# Designing a nanobody against a Petrotogaceae transcriptional repressor

Our target was a transcriptional repressor from Petrotogaceae, or possibly one domain of it.

Target sequence: MFKTREQIVETLKRNKIHPTPNRVLIAEIILNATNHPSTDEIHLTLTKRGKNISFTSVYNIIKVLQKANLIKELKYSERSRFDPNLKPHSHFICEICGKVYDVDGEQNISVPNEIMGMKVNEVEVIYRGICNNCKSN

Starting nanobody, numbered sequentially along the chain: QVQLQESGGGLVQAGGSLRLSCAASGYTSSSPYTGWYRQAPGKEREFVAAIYRGGTTGYADSVKGRFTISRDNAKNTVYLQMNSLKPEDTAVYYCAADDDRSDTAPYWGQGTQVTVSS

A model of the two together, with the target as the first chain:
Amino acid sequence: MFKTREQIVETLKRNKIHPTPNRVLIAEIILNATNHPSTDEIHLTLTKRGKNISFTSVYNIIKVLQKANLIKELKYSERSRFDPNLKPHSHFICEICGKVYDVDGEQNISVPNEIMGMKVNEVEVIYRGICNNCKSN
Amino acid sequence: QVQLQESGGGLVQAGGSLRLSCAASGYTSSSPYTGWYRQAPGKEREFVAAIYRGGTTGYADSVKGRFTISRDNAKNTVYLQMNSLKPEDTAVYYCAADDDRSDTAPYWGQGTQVTVSS
């Protein structure tokens, strides 16, 4: 669901994050994102909008959001990507372009309480292959 | 302090090529970001191209396919190769970069004029 700027400010405040203009802008981009952007891509989006903000500031603000558990860091490659969807789900990673896609639909992924006597807290399913854009070219 | 010097501008006929250089000094490590911007008379400064420490690049839609940004880490220099130039590309071109301590705004160079004639 698309979050308005007012909803973004409320979310930041509830999480004890002072809603500076830059924090609101970055949170608005990343909390509404469906394409799992990297720090570079978020910074590039701001740059294309004419915002004069350093890459380091963008990186630091993203870390604030991550530490507040508002986004999840996806470490599928050397470059981290970020996912505002915190509910369990699966991803497809294109080996050509590096894009990360949500895998729609319920997967029949069972999350056992234990495996080999060890407590299980999370199961993550990752698909790797060639996305539709890359296989068409 | 990071200091940036643009070079390579000039007058060129439409369809021609130029290569701009942005030489940087004053870094403690390689810049995480270097970008090219341009400003035509009476217009706002607009984004052209960017390159990040990890090699990611990005381009404005108006220059995609015609311009290529690249970096030479040994010379601490970022290049903008501009091909198939159009009169609409006429502007002062600025480079911008971050350093490790910049957390509000990038540093800017003084600019280099590019003029594309019909």
């Amino acid at each position: 669901m698309f979050k308005t700027r007012e909803q973004i400010v409320e979310t930041l405040k509830r999480n004890k994050i002072h809603p500076t203009p830059n924090r609101v802008l970055i949170a608005e981009i990343i909390l509404n994102a469906t394409n799992h952007p990297s720090t570079d891509e978020i910074h590039l989006t701001l740059t294309k909008r004419g915002k004069n903000i350093s890459f380091t500031s963008v990186y630091n603000i993203i870390k604030v959001l991550q530490k507040a558990n508002l986004i999840k860091e996806l470490k599928y490659s050397e470059r981290s990507r970020f996912d505002p969807n915190l509910k369990p789900h699966s991803h497809f990673i294109c080996e050509i372009c590096g894009k990360v896609y949500d895998v729609d639909g319920e997967q029949n992924i069972s999350v056992p309480n234990e495996i080999m006597g060890m407590k299980v807290n999370e199961v993550e399913v990752i698909y790797r292959g060639i996305c539709n854009n890359c296989k068409s070219n | 302090q990071v200091q940036l010097q643009e070079s390579g501008g000039g007058l060129v006929q439409a369809g021609g090529s130029l290569r701009l250089s942005c030489a940087a000094s004053g870094y403690t490590s390689s810049s995480p970001y270097t970008g090219w911007y341009r400003q035509a008379p009476g217009k706002e400064r607009e984004f052209v191209a960017a390159i990040y420490r990890g090699g990611t690049t990005g381009y404005a839609d108006s220059v995609k396919g015609r311009f290529t940004i690249s970096r030479d880490n040994a010379k601490n220099t970022v290049y903008l190769q501009m091909n198939s130039l159009k009169p609409e590309d006429t502007a002062v071109y600025y480079c911008a970069a971050d350093d490790d301590r910049s957390d509000t705004a990038p540093y800017w160079g003084q600019g280099t004029q590019v003029t594309v004639s019909s």

Every structure and every effect on binding here was predicted by computation, not measured.

## 1. P106K

We began with P106K in CDR3, and the design ranked higher. Proline had rested against the target's loop residue N52, whereas lysine hydrogen-bonded to it, plausibly a better match for a polar amide. Other contacts shifted too: the binder's D103 gained a backbone hydrogen bond to target S54, while its T104 and Y37 lost contacts. This became our template, the design on which further mutations were made.

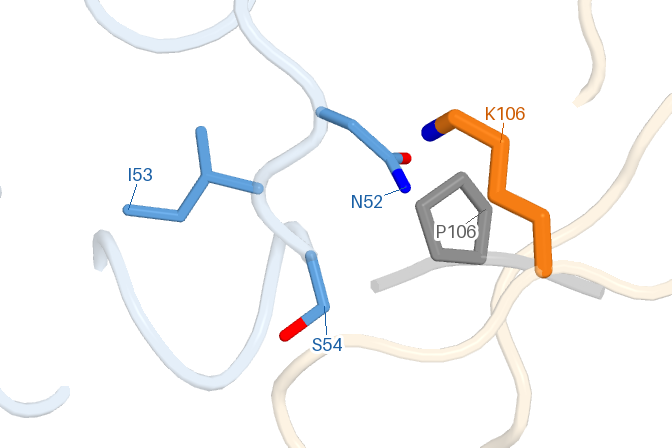
P106K beside target N52, I53 and S54, with the old side chain in gray, the new one in orange and target residues in blue. Here and below, any dashes link polar atoms that lie close in one sampled model; the discussion ignores those that don't recur across predictions.

## 2. Y33F, G54L and A105D

With Y33F, G54L and A105D together, predicted affinity rose. In CDR1, phenylalanine lay against target H43 just as tyrosine had, and CDR3 position 105 had no lasting contact before or after. The visible gain was in CDR2, where leucine kept glycine's backbone hydrogen bond to target R79 and added packing against E78 and R79. Long charged side chains do offer greasy stems to a leucine, though this round could not apportion the credit. All three mutations entered the template.

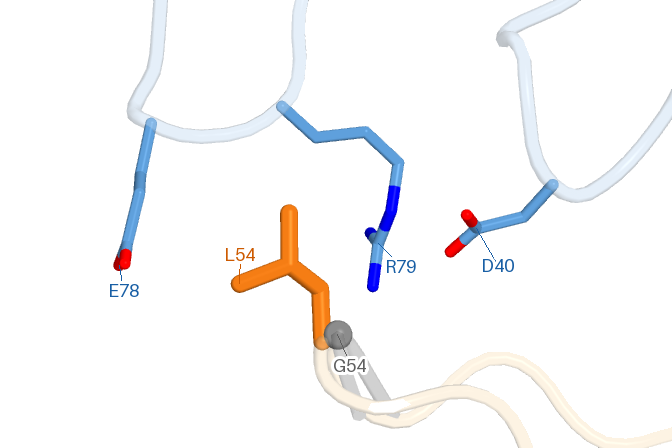
G54L with target D40, E78 and R79.

## 3. Y52S and K106H

Next came Y52S and K106H, which ranked far lower. The binder's Y52, in CDR2, had nestled against target D40, H43, L44 and F55, hydrogen-bonding to H43 and the backbone of L44. Serine is much too small to cover that surface, and the lysine that bonded to target N52 was gone as well. The model could no longer place the nanobody reliably, and we kept the template.

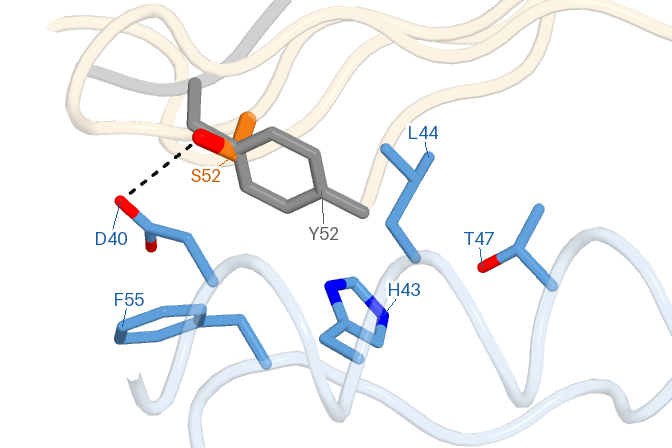
Y52S with target D40, H43, L44, T47 and F55.

## 4. G55W, Y59Q and D98M

Predicted affinity fell with G55W, Y59Q and D98M. In CDR2, tryptophan only grazed target R79, as glycine had, and glutamine lost the backbone hydrogen bond that Y59 made to target K48. In CDR3, methionine leaned on target S54 and F55 but gave up aspartate's hydrogen bond to the F55 backbone. The extra nonpolar contact may not have repaid those polar losses. None was kept.

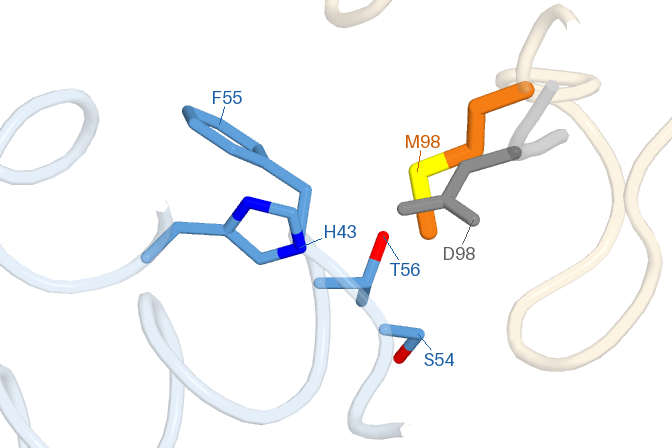
D98M with target H43, S54, F55 and T56.

## 5. L54I, T57I and D99E

The combination of L54I, T57I and D99E ranked far below the template. Isoleucine at binder position 54 met target D40, abandoning leucine's packing on E78 and R79 and the backbone hydrogen bond to R79. Binder positions 57 and 99 lost only faint contacts, with target L44 and T56 respectively. Isoleucine branches closer to the backbone than leucine, so shape may have mattered, although the mutation was not tested alone.

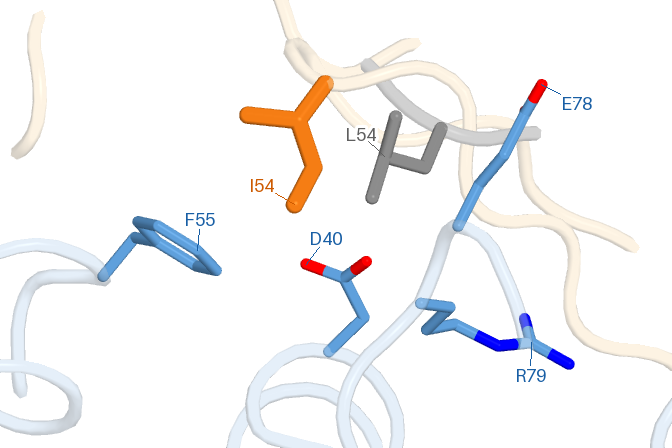
L54I with target D40, F55, E78 and R79.

## 6. Y52N and D105Q

Pairing Y52N with D105Q sent predicted affinity down sharply. No dependable binding arrangement emerged, so there were no new contacts to read. The binder's D105 had made no persistent contact, which pointed suspicion at the loss of Y52. Asparagine can hydrogen-bond, but lacks the reach and broad ring that had served target H43, L44 and F55. The template stayed.

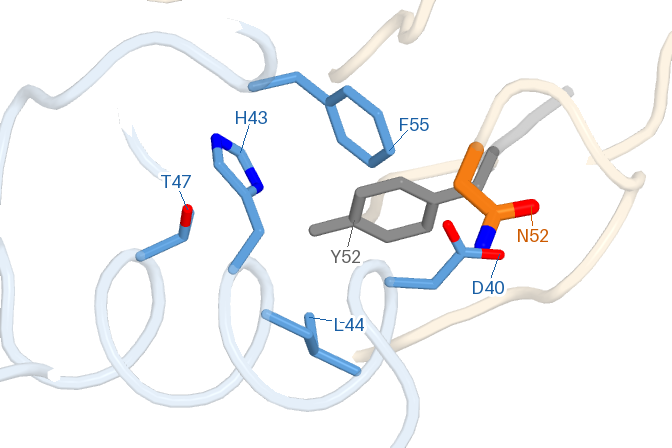
Y52N laid onto the earlier design's pose, with target D40, H43, L44, T47 and F55.

## 7. T56L and S102N

With T56L and S102N, the design ranked higher. The binder's threonine, in CDR2, had hydrogen-bonded to target D40 and R79. Leucine gave up those bonds and settled along the helix at D40, E41 and L44, where covering a hydrophobic side chain may have been worth more. In CDR3, S102 had only brushed the target, and asparagine made no regular contact. We carried both mutations forward as the new template.

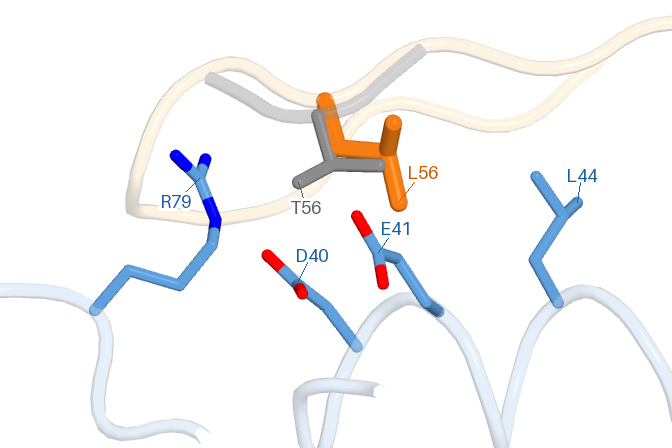
T56L with target D40, E41, L44 and R79.

## 8. L54P and D103S

Predicted affinity dropped steeply for L54P with D103S. Proline lost all of leucine's contacts with target E78 and R79, and its rigid ring may have reshaped CDR2. The binder's R53 formed salt bridges with target D40 and E41, but also came near the like charge of R79. In CDR3, serine only skimmed target S54 and T56, where aspartate had made a backbone hydrogen bond and packed, respectively. Neither mutation was retained.

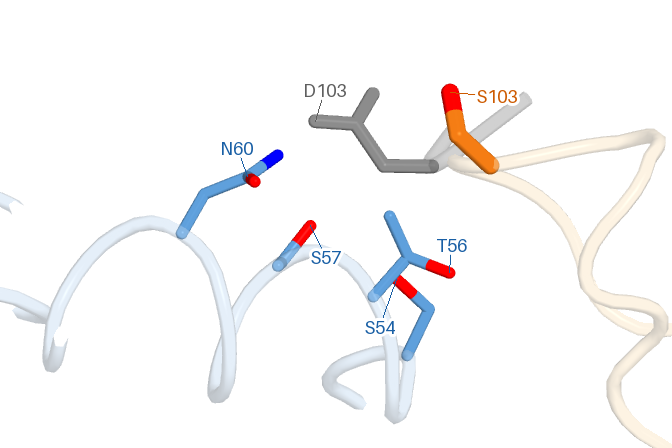
D103S with target S54, T56, S57 and N60.

## 9. Y52L, D99L and D103I

The round combining Y52L, D99L and D103I ranked far lower. The model found no convincing placement for this nanobody. Leucine kept some hydrophobic bulk at binder position 52, but had neither tyrosine's ring nor its hydroxyl. The two CDR3 aspartates, whose backbones had bonded to target T56 and S54, also turned greasy beside a polar surface. Any of these could have contributed, and all were dropped.

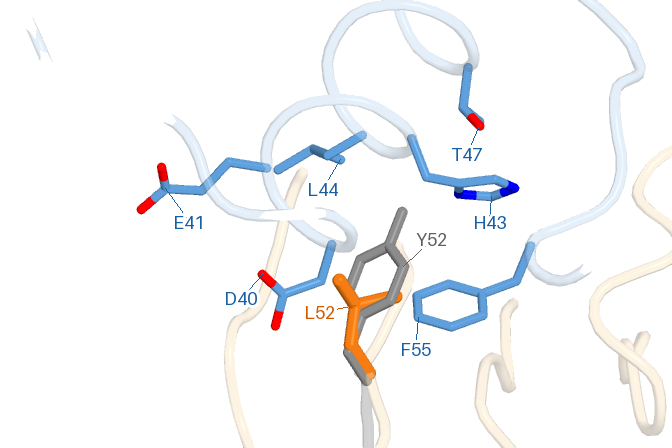
Y52L laid onto the earlier design's pose, with target D40, E41, H43, L44, T47 and F55.

## 10. G58Y

On its own, G58Y in CDR2 caused a large fall in predicted affinity. Glycine had scarcely reached target L44, while tyrosine lay against it and hydrogen-bonded to D40. The binder's Y37 and L56 gained contacts too. But its Y52 lost hold of L44, and its L54 lost both the packing on target E78 and the backbone bond to R79. The bulky ring probably displaced more valuable interactions than it made, so glycine stayed.

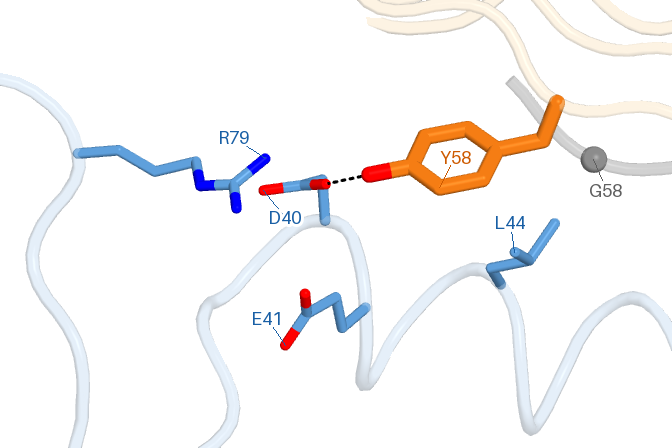
G58Y with target D40, E41, L44 and R79.

## 11. G55R and L56N

G55R together with L56N ranked lower. Arginine found no stable partner where glycine had grazed target R79. Asparagine hydrogen-bonded to target D40 and R79, much like the earlier threonine, but surrendered leucine's packing along the helix. The binder's L54 also lost its backbone bond to R79, while its D61 gained a salt bridge with target K48. Added polar contacts apparently did not cover the losses, and the template stood.

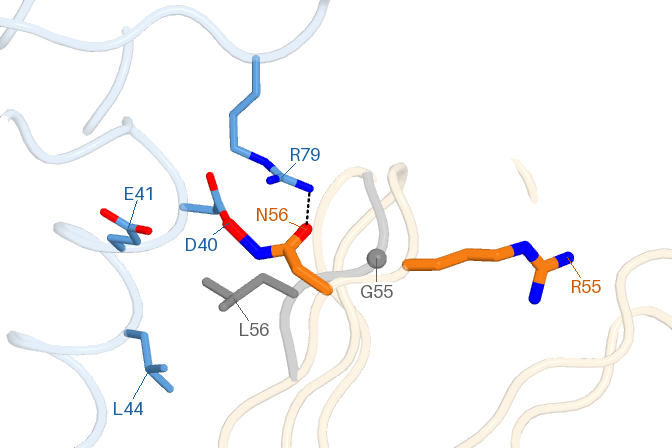
L56N and G55R with target D40, E41, L44 and R79.

## 12. Y59K, D98W and D99N

For Y59K, D98W and D99N, predicted affinity fell. Lysine, like tyrosine in this template, hardly met target K48. Tryptophan lay against target I53 and S54 but lost aspartate's hydrogen bond to the F55 backbone, and N99 lost the backbone bond to target T56. The binder's F33 picked up a contact with target T47. As in round 4, trading CDR3 hydrogen bonding for bulk may have been costly, and we kept none of these.

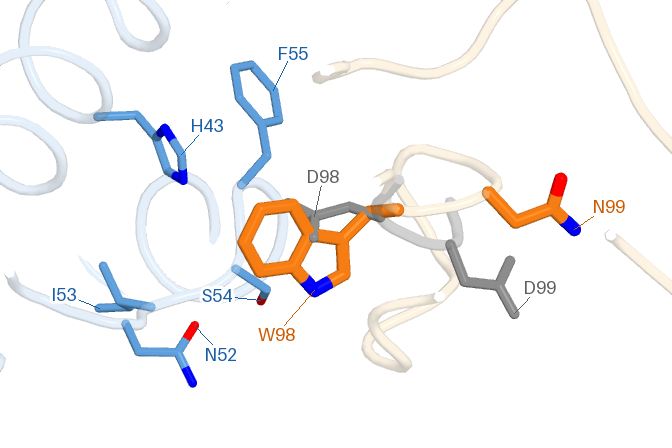
D98W and D99N with target H43, N52, I53, S54 and F55.

## 13. L56V

The single mutation L56V ranked below the template. Valine touched target D40 and R79 but no longer E41 or L44, and the binder's L54 slipped off target E78. Since both side chains are hydrophobic, this suggested that leucine's length and shape mattered, letting it extend along the helix. Leucine remained.

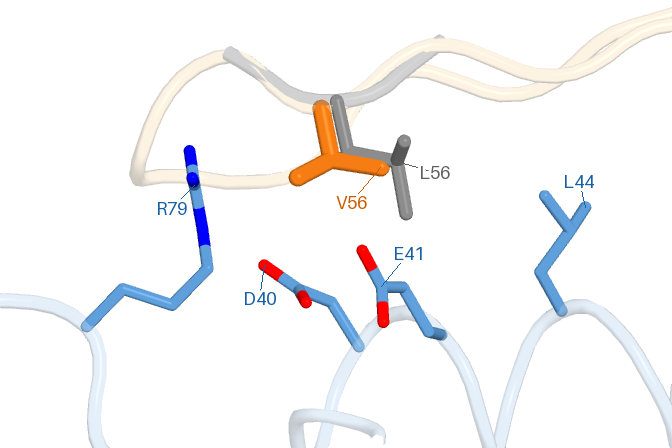
L56V with target D40, E41, L44 and R79.

## 14. Y52R, L54S and D103I

A steep fall in predicted affinity followed Y52R, L54S and D103I. The model again gave no trustworthy complex. Arginine put a flexible, charged chain where a ring had fitted against target H43, L44 and F55, and serine removed the bulk that had met E78 and R79. With CDR3 altered as well, the cause could not be singled out. The template was unchanged.

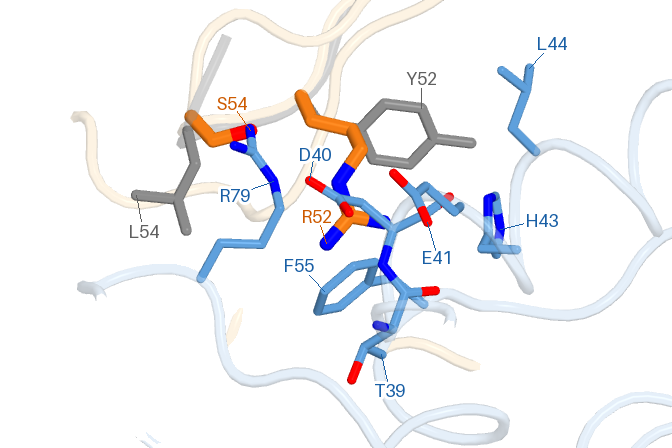
Y52R and L54S laid onto the earlier design's pose, with target T39, D40, E41, H43, L44, F55 and R79.

## 15. F33Y, Y52F and G58R

The design carrying F33Y, Y52F and G58R ranked far lower. Its position on the target was too uncertain to interpret. F33Y merely restored a residue that had contacted target H43 before. Y52F kept the ring but removed the hydroxyl, and G58R added bulk where tyrosine had already fared badly. We therefore could not tell whether the hydroxyl itself was needed, and carried nothing forward.

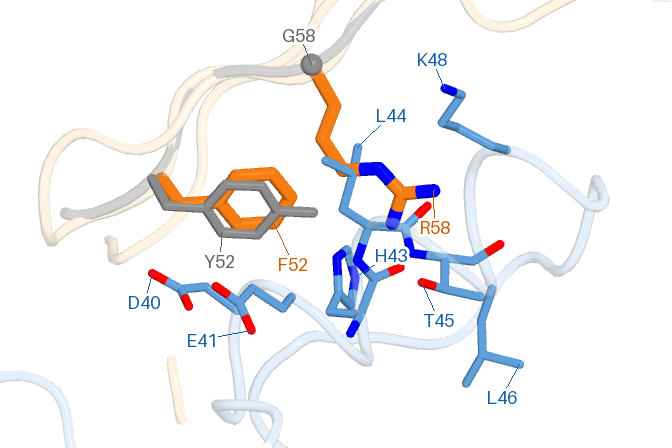
Y52F and G58R laid onto the earlier design's pose, with target D40, E41, H43, L44, T45, L46 and K48.

## 16. D103S

Taken alone, D103S left predicted affinity about the same. Serine kept aspartate's backbone hydrogen bond to target S54 and its packing on target T56, and added a backbone bond to S57. Main-chain bonds need no particular side chain, which may explain the tolerance. This also implicated L54P in the large fall of round 8. The template kept its aspartate.

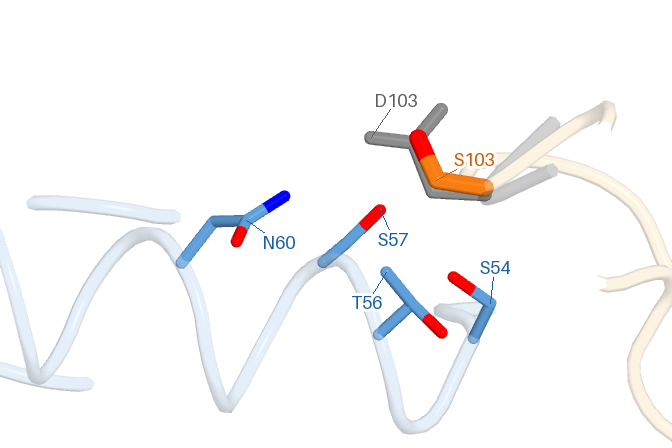
D103S with target S54, T56, S57 and N60.

## What the predictions favor

The best design was the template from round 7, carrying Y33F, G54L, T56L, S102N, A105D and P106K. It ranked far higher than the starting nanobody, with a confidently predicted interface.

Final sequence: QVQLQESGGGLVQAGGSLRLSCAASGYTSSSPFTGWYRQAPGKEREFVAAIYRLGLTGYADSVKGRFTISRDNAKNTVYLQMNSLKPEDTAVYYCAADDDRNDTDKYWGQGTQVTVSS

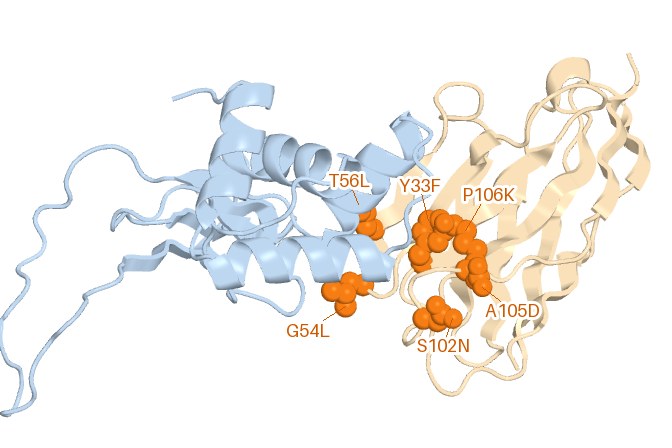
The final complex, with the target in pale blue, the binder in pale orange and side chains that differ from the start as orange spheres.

So what did this target want? Around its D40–K48 helix and F55, the predictions favored rings: the binder's Y52 at the center, F33 on H43, P32 on F55, and framework F47 across L44, T47 and K48. Every design that replaced Y52 lost its reliable placement, although each carried other mutations too.

Nearby, they favored leucine at binder position 54, against target E78 and R79, and at binder position 56, against target D40, E41 and L44. Along the target's N52–T56 stretch, they favored polar partners: the binder's K106 bonding to N52, D98 to the F55 backbone, and D99 and D103 bonding through their own backbones, with serine also acceptable at 103.

The predictions argued against bulk at binder position 58, proline at 54 and shortening L56 to valine. Less firmly, they discouraged a polar residue at 56 and large hydrophobic replacements for D98. New contacts were generally a poor bargain when they cost the CDR2 packing already in place.